The target is subunit F of the V-type ATP synthase from Listeria. The site is a mostly helical surface with some adjoining loop, mixing exposed hydrophobic side chains with polar and charged ones.

Target sequence: MKIVLNKCYGGFELSLVAEFRLCQLKGVNSHDYDFDVYSKEDRADPDLIATIEELGKAANGNYSNLKIVEIPDGSDFIIIDYDGKESVICGTDLGEA

Starting antibody Fv: VH: QVQLVQSGAEVKKPGASVKVSCKASGYSSRIYEMNWMRQAPGQGLEWMGWILNKEGYPKYADKFQGRVTFTLDTSISTAYMELSRLRSDDTAVYYCARTNPDILIPAYWGQGTLVTVSS VL: DVVMTQSPLSLPVTLGQPASISCRSSQSLVTTSGVALLHWYLQKPGQSPQLLIYKASNRYSGVPDRFSGSGSGTDFTLKISRVEAEDVGVYYCMQLVGLPYTFGQGTKLEIK

Folding the sequences together gives this model.
């Protein structure tokens, strides 16, 4: 499964282009949609993945460098945040939930 | 009512460039998202790409990457499409199409600009 | 690229009779959120395209109720319940699921 992480110091932020395309794919009004950076479901959202793949660097907010990271399908995971730069711990590395 | 008025027809030689303008007017006429399409004579529609006003990030169809540039001049509500290194198969009517922000689908089209490329 | 295939390409119709246009895509036009990003445009002779149906089945503002759209997945249909003279033109389906956006070849509707 694919998830999106910010790979630079500055935190996770979508550009307005990415928010527009994500809303378009989801069929929602951009004024009514609120992407939740703390949601595992939103980070793995196939519409978000498609948006990042299509837009590349244009998907980045002003201080973000968003990358797709692959993890084993069905993995539980934790996103680790250090000054906005993110990494992932998944699978057997999480121990018991 | 949103209206898009495009620049007039142009005749160009192979290897030249063309710049088509698209001026938006009417209530709520700010340009912040614009598509460009073309239609060769007797043929169907082809999407060339889009540009968003706020981010200034154009997206070009791969076919046109490297030959086309989209720009915006928000001070006069005008979008531009420039196509370089013209070939005879670039002869087409070029359309601008603004997305309706409530449904996120291209809904407002300019009248079209015929560009003829001939030697 | 998502390939859009329309059928028929030429559609002669008697005034007052129904018409039906098919559009098939090379991949599903339904997003994981359940949204069908398939749209229909009419290009009347000498005019720019105008939006008729969006998201498979929604009539755009000002479009008469004799126009309807249906379908899901890869197969979509535009229907006109009773063709009028003003309906003459070329009908295009368009997909927004993937970049580049792509159109069907067009269906020319004409009165016999």
């Amino acid at each position: 499964m694919k998830i999106v992480l910010n790979k630079c110091y500055g935190g996770f932020e979508l550009s307005l282009v990415a928010e527009f395309r994500l809303c378009q794919l989801k069929g929602v009004n951009s004024h009514d949609y609120d992407f939740d950076v703390y949601s595992k479901e939103d980070r793995a959202d196939p519409d978000l993945i498609a948006t990042i793949e299509e837009l590349g660097k244009a998907a980045n907010g002003n201080y973000s460098n968003l990358k797709i990271v692959e993890i084993p399908d069905g993995s539980d995971f934790i996103i680790i945040d250090y000054d906005g730069k993110e990494s992932v711990i998944c699978g057997t590395d999480l121990g018991e939930a | 009512q949103v209206q898009l008025v495009q620049s007039g027809a142009e005749v160009k030689k192979p290897g030249a460039s063309v710049k088509v303008s698209c001026k938006a007017s009417g209530y709520s006429s700010r340009i912040y998202e614009m598509n460009w399409m073309r239609q060769a004579p007797g043929q169907g529609l082809e999407w060339m790409g889009w540009i968003l006003n706020k981010e200034g990030y154009p997206k070009y169809a791969d076919k046109f990457q490297g030959r086309v540039t989209f720009t915006l001049d928000t001070s006069i509500s005008t979008a531009y499409m420039e196509l370089s290194r013209l070939r005879s198969d670039d002869t087409a009517v070029y359309y601008c199409a603004r997305t309706n922000p409530d449904i996120l689908i291209p809904a407002y089209w300019g009248q079209g600009t015929l560009v003829t490329v001939s030697s | 690229d998502v390939v859009m295939t329309q059928s028929p390409l030429s559609l002669p119709v008697t005034l007052g009779q129904p018409a039906s246009i098919s559009c098939r895509s090379s991949q599903s036009l339904v997003t994981t959120s359940g949204v069908a990003l398939l749209h229909w445009y009419l290009q009347k002779p000498g005019q720019s395209p105008q939006l008729l149906i969006y998201k498979a089945s929604n009539r755009y503002s000002g479009v008469p109720d004799r126009f309807s759209g249906s379908g899901s997945g890869t197969d979509f249909t535009l229907k006109i319940s009773r063709v009028e003279a003003e309906d003459v033109g070329v009908y295009y389906c368009m997909q927004l699921v993937g970049l580049p956006y792509t159109f069907g070849q067009g269906t020319k509707l004409e009165i016999k």

Binder residues carry H: for the heavy chain or L: for the light chain, numbered sequentially along each; unprefixed residues belong to the target. All structures and outcomes here come from computational prediction, with no assay behind them.

## Trial 1: H:52 and H:57

Following H:Leu52Phe/H:Tyr57Arg, predicted binding is greatly enhanced. H:Phe52 lies against Val17 and Phe20 as the leucine did, but offers them a broader, aromatic face. H:Arg57 only grazes Ala58 and Asn60, where the tyrosine rested on Ala58, and H:Trp50 now reaches Val17. Better hydrophobic packing is a plausible cause, though this trial cannot separate the two changes. Both enter the working design.

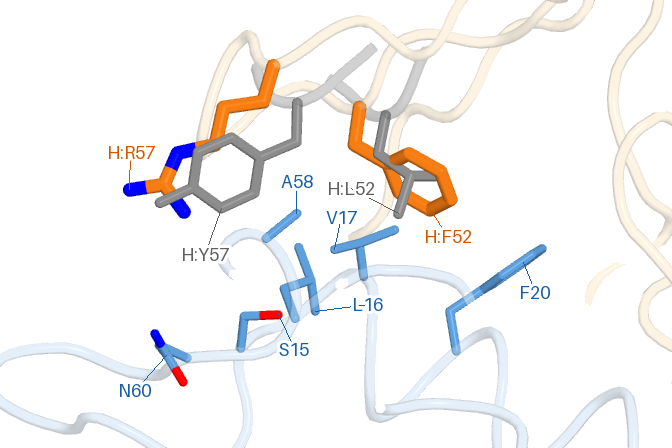
H:Leu52Phe/H:Tyr57Arg, with old side chains gray, new ones orange, and target residues, including Val17, Phe20 and Ala58, blue. The close-ups each come from a single predicted structure, whose polar contacts are dashed; the description keeps to bonds found in a majority of the models.

## Trial 2: H:50

If H:Trp50Tyr is applied, binding is expected to go down. Tryptophan covers Val17 and Phe20, whereas the smaller tyrosine merely brushes Glu54 and Leu55. Light chain hydrogen bonds to Gln24 and Glu54 also disappear. A few contacts form elsewhere, apparently without making up for the large ring, so H:Trp50 stays.

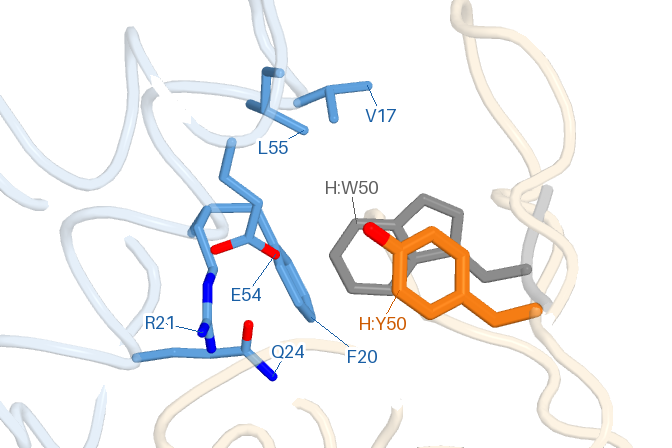
H:Trp50Tyr among Val17, Phe20, Glu54 and Leu55.

## Trial 3: H:31

The modelled effect of H:Ile31Pro is favorable for binding. This CDR-H1 position shifts its contact from Leu16 to Phe20, while H:Phe52 picks up Leu16 and H:Glu33 gains a hydrogen bond to Gln24. H:Trp50 trades Phe20 for Leu55. The compact proline may let the surrounding residues settle more snugly, and it is carried forward.

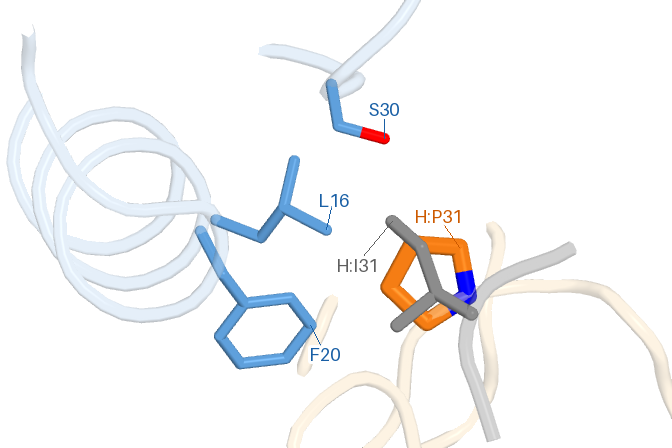
H:Ile31Pro beside Leu16 and Phe20.

## Trial 4: H:33

With H:Glu33Tyr, predicted affinity falls. Tyrosine keeps the contact with Phe20 and adds Val17, but gives up the glutamate's hydrogen bond to Gln24. That polar pairing seems worth more than the extra packing. The working design keeps glutamate.

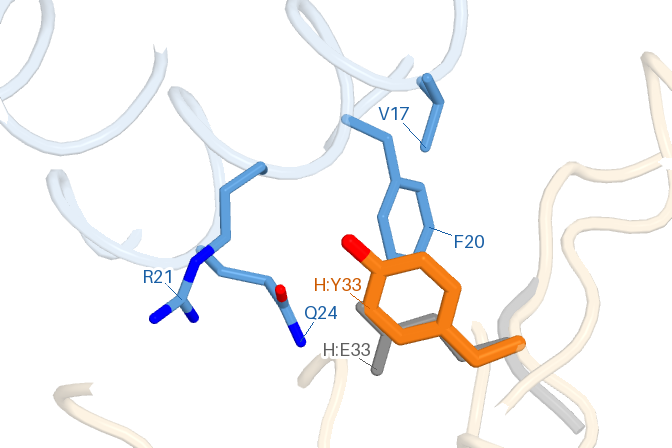
H:Glu33Tyr with Val17, Phe20 and Gln24.

## Trial 5: H:57

H:Arg57Phe leaves an about equally good binder in the model. Arginine touches Ala58 and hydrogen bonds to its backbone; phenylalanine only touches it. The bond appears dispensable, but with nothing gained, arginine remains.

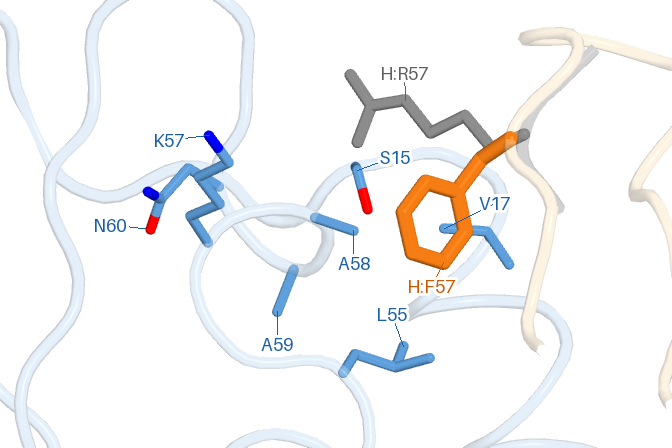
H:Arg57Phe near Val17 and Ala58.

## Trial 6: H:52

Checked in silico, H:Phe52Lys looks like a major downgrade. Phenylalanine spans Leu16, Val17 and Phe20, while the lysine variant cannot be placed reliably, so its contacts are unknown. The cost of burying a charge against that greasy patch is a reasonable guess at the cause. The change is dropped.

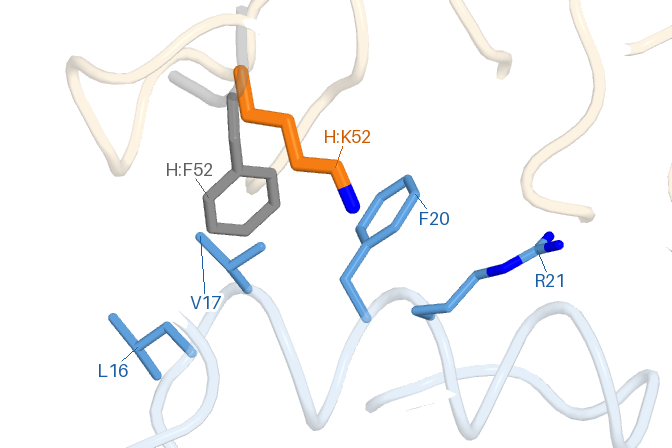
H:Phe52Lys with Leu16, Val17 and Phe20.

## Trial 7: H:101

Following H:Pro101Met, computed binding is reduced. The CDR-H3 proline hardly meets the target, just skimming Asn29. Methionine reaches Phe20, but H:Glu33 loses both its own Phe20 contact and its bond to Gln24. The new side chain probably displaces a more useful one, and proline is retained.

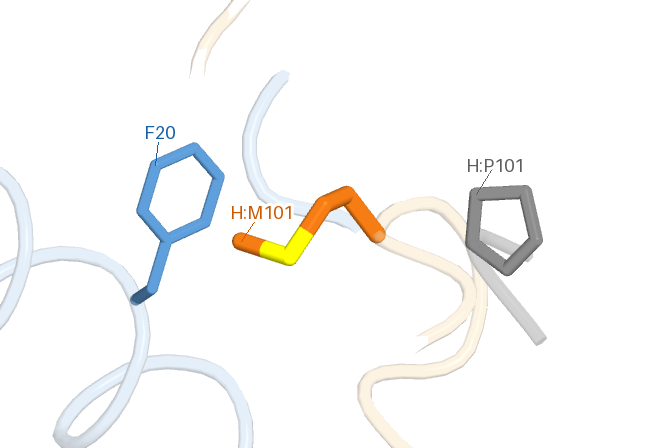
H:Pro101Met next to Phe20.

## Trial 8: L:32 and L:99

Apply L:Thr32Met/L:Leu99Tyr, and predicted binding stays essentially flat. Methionine rests on Pro46 as threonine did, and tyrosine adds Arg21 to the leucine's contact with Glu54. The added bulk brings no evident benefit, so neither change is kept.

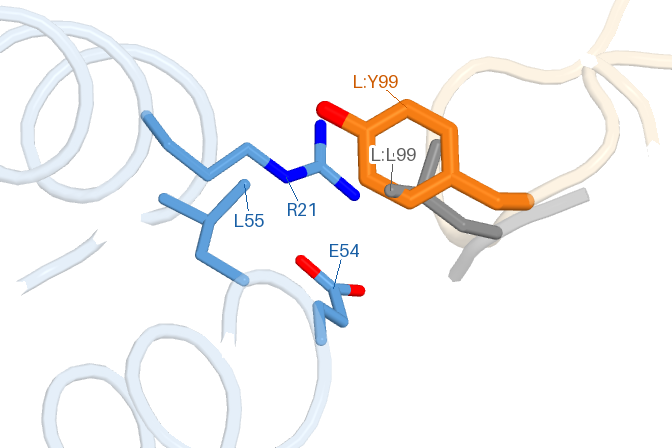
L:Leu99Tyr beside Arg21, Glu54 and Leu55.

## Trial 9: H:52

The computed effect of H:Phe52Asn is unfavorable for binding. Asparagine holds on to Val17 but no longer reaches Leu16 or Phe20. A short polar amide is presumably a poor cover for this hydrophobic surface. Phenylalanine stays.

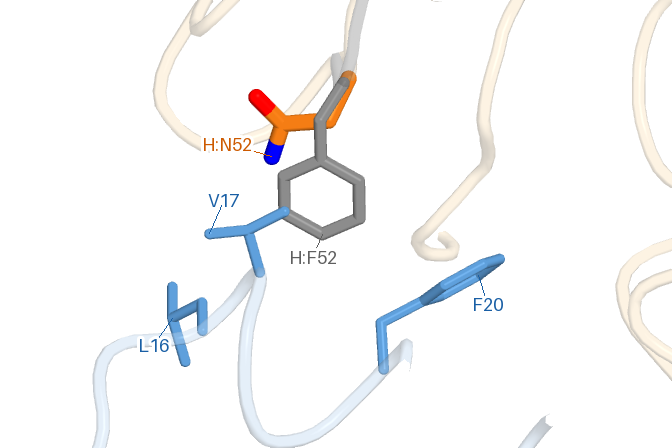
H:Phe52Asn facing Leu16, Val17 and Phe20.

## Trial 10: H:57 and L:99

With H:Arg57Leu/L:Leu99Arg, modelled affinity stays about where it was. H:Leu57 contacts Val17 and Ala58 without the arginine's backbone hydrogen bond. L:Arg99 adds a salt bridge to the existing Glu54 contact, but sits near the equally positive Arg21, and H:Lys59 loses its bond to the Glu54 backbone. Gains and losses may cancel; the pair is not adopted.

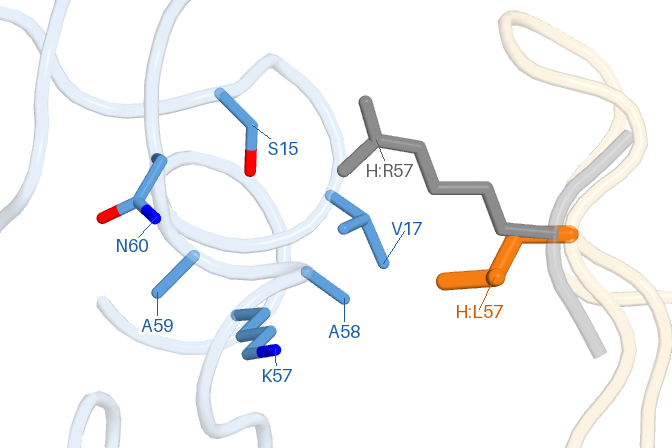
H:Arg57Leu near Val17 and Ala58.

## Trial 11: H:31

H:Pro31Ala is predicted to leave the binder about as strong as before. Alanine meets Phe20 just as proline does, suggesting that a small nonpolar side chain is enough and the rigid ring is optional. The working design keeps proline.

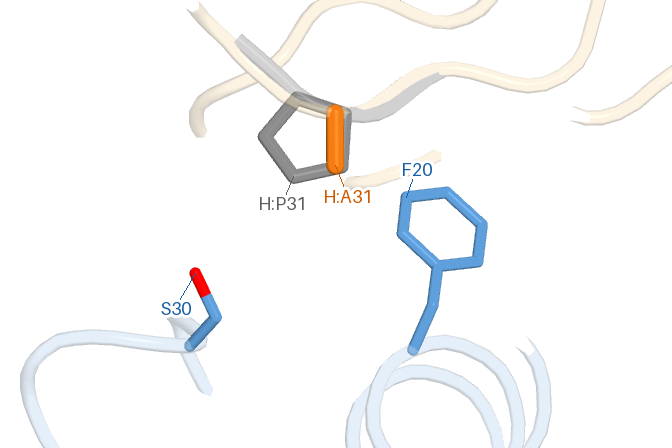
H:Pro31Ala with Phe20 and Ser30.

## Trial 12: H:52 and H:104

In silico, H:Phe52Leu/H:Leu104Ile looks like a large step down. H:Leu52 retains Leu16 and Val17 but loses Phe20. H:Ile104 reproduces the leucine's contacts with Phe20, Cys23 and Gln24, including the bond from its backbone to Gln24. H:Glu33, however, loses its Gln24 bond, while new bonds form to Asn29 and Asp47. The missing aromatic ring is a natural suspect, though isoleucine's branching could contribute. Both changes are discarded.

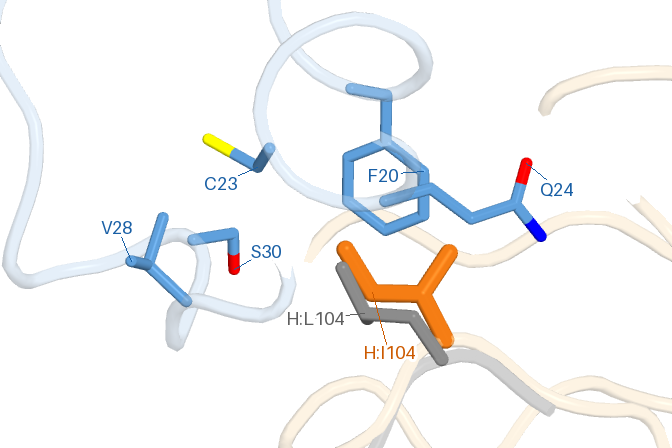
H:Leu104Ile against Phe20, Cys23 and Gln24.

## Trial 13: H:31 and H:55

Following H:Pro31Gly/H:Glu55Tyr, predicted binding is sharply reduced. Neither new residue keeps a stable hold on the target. Gone are the proline's contact with Phe20, the glutamate's contact with Leu16, and its hydrogen bonds to the backbone of Leu16 and Val17. Those two residues begin a helix, where free amide groups typically suit a carboxylate. H:Glu33 and H:Arg57 also lose their hydrogen bonds. Either change could be responsible, and neither is kept.

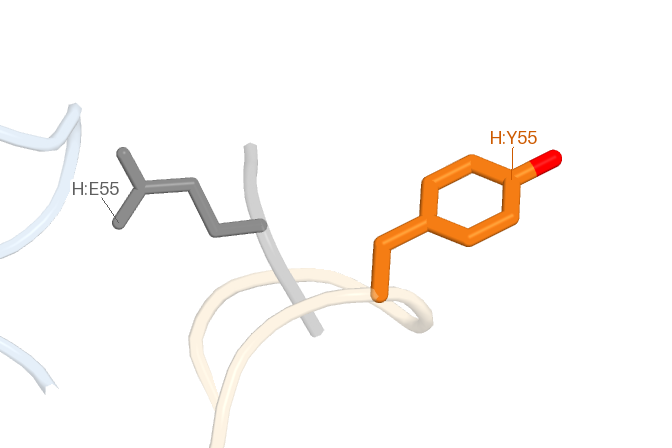
H:Glu55Tyr with the old binder overlaid on the new pose and no target residue near enough to draw.

## Trial 14: L:32

If L:Thr32Ala is applied, binding is expected to go up. Alanine preserves the contact with Pro46, and the backbones of both L:Ala32 and L:Ser33 now hydrogen bond to Asp47. The smaller side chain likely lets CDR-L1 bring its main chain up to that carboxylate. This change joins the working design.

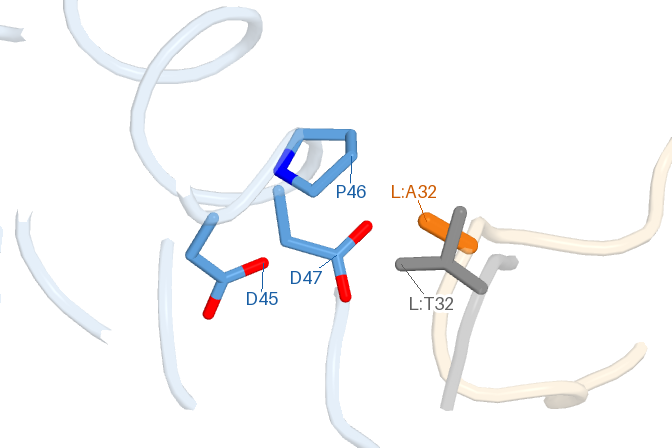
L:Thr32Ala beside Asp45, Pro46 and Asp47.

## Trial 15: H:31 and L:96

The predicted effect of H:Pro31Leu/L:Leu96Tyr on binding is unfavorable. H:Leu31 still touches Phe20, and L:Tyr96 keeps the bond from its backbone to Arg21. The visible loss is at H:Glu55, which lets go of Leu16 and Val17. Extra bulk at either changed position might shift the fit, and the pair is set aside.

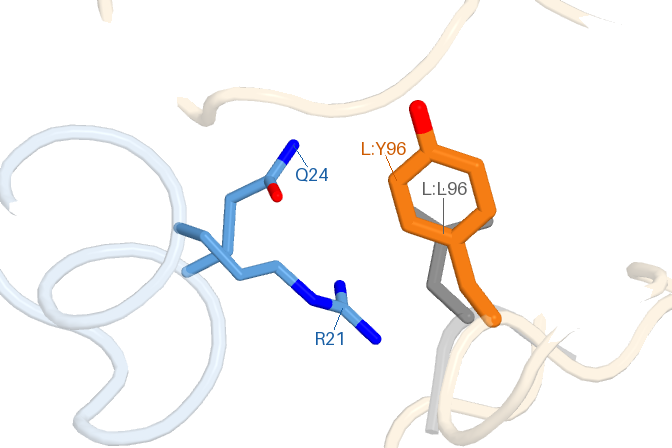
L:Leu96Tyr with Arg21 and Gln24.

## Trial 16: H:57

With H:Arg57Tyr, computed affinity holds roughly steady. The original tyrosine lies against Val17 and Ala58, forgoing arginine's bond to the Ala58 backbone. Since this reversal costs so little, H:Phe52 probably supplied the gain in the first trial. Arginine stays in place.

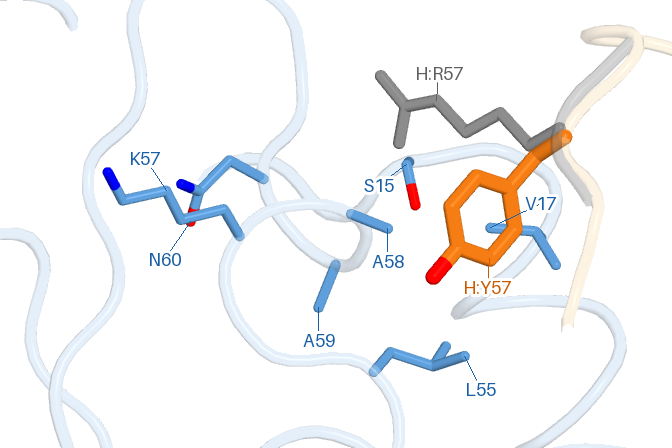
H:Arg57Tyr near Val17 and Ala58.

## Trial 17: L:97

L:Val97Leu leaves a binder of similar predicted strength. Both residues hydrogen bond to Arg21 through their backbone, which would explain why this modest side chain swap hardly matters. Valine is retained.

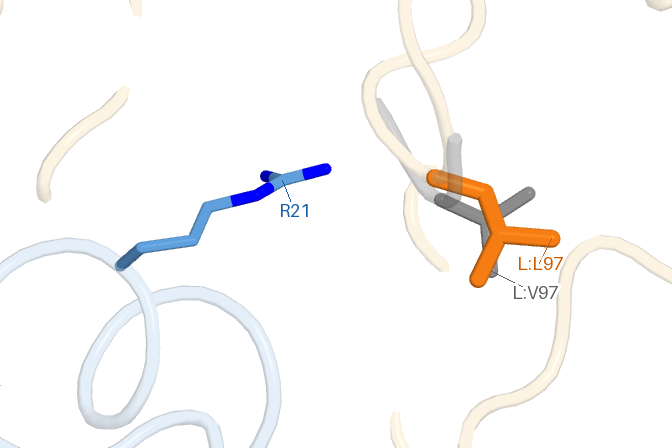
L:Val97Leu next to Arg21.

## The final design and the target's preferences

The best design overall is that of trial 14, carrying H:Ile31Pro/H:Leu52Phe/H:Tyr57Arg/L:Thr32Ala. It is predicted to bind far better than the start, with a confidently modelled interface.

Final sequence: VH: QVQLVQSGAEVKKPGASVKVSCKASGYSSRPYEMNWMRQAPGQGLEWMGWIFNKEGRPKYADKFQGRVTFTLDTSISTAYMELSRLRSDDTAVYYCARTNPDILIPAYWGQGTLVTVSS VL: DVVMTQSPLSLPVTLGQPASISCRSSQSLVTASGVALLHWYLQKPGQSPQLLIYKASNRYSGVPDRFSGSGSGTDFTLKISRVEAEDVGVYYCMQLVGLPYTFGQGTKLEIK

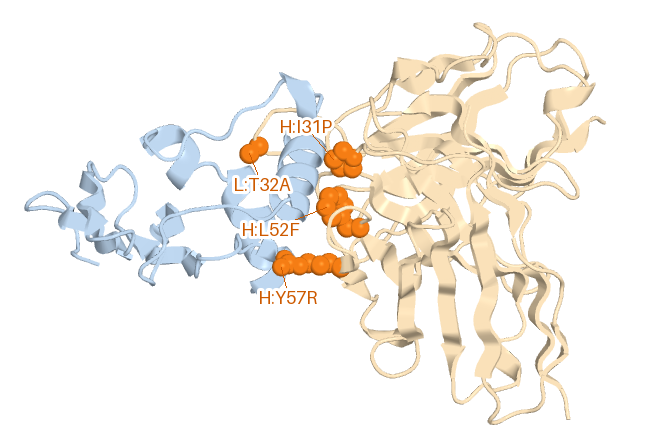
The whole final complex, with the target pale blue, the binder pale orange, and side chains that differ from the start as orange spheres.

The predictions favor broad hydrophobic cover of Leu16, Val17 and Phe20: phenylalanine at H:52, tryptophan at H:50, and a compact proline or alanine at H:31, with H:Leu104 also against Phe20. Around that patch they favor keeping the polar contacts, H:Glu33 with Gln24 and probably H:Glu55 with the start of the helix. On the light chain, they prefer alanine at L:32, where the loop backbone can meet Asp47.

H:57 tolerates aromatic, aliphatic and basic side chains, L:97 accepts leucine, and L:99 seems permissive, though it is varied only in pairs. The predictions argue against lysine or asparagine at H:52, a smaller ring at H:50, and extra packing from H:33 or H:101 that costs the hydrogen bond to Gln24.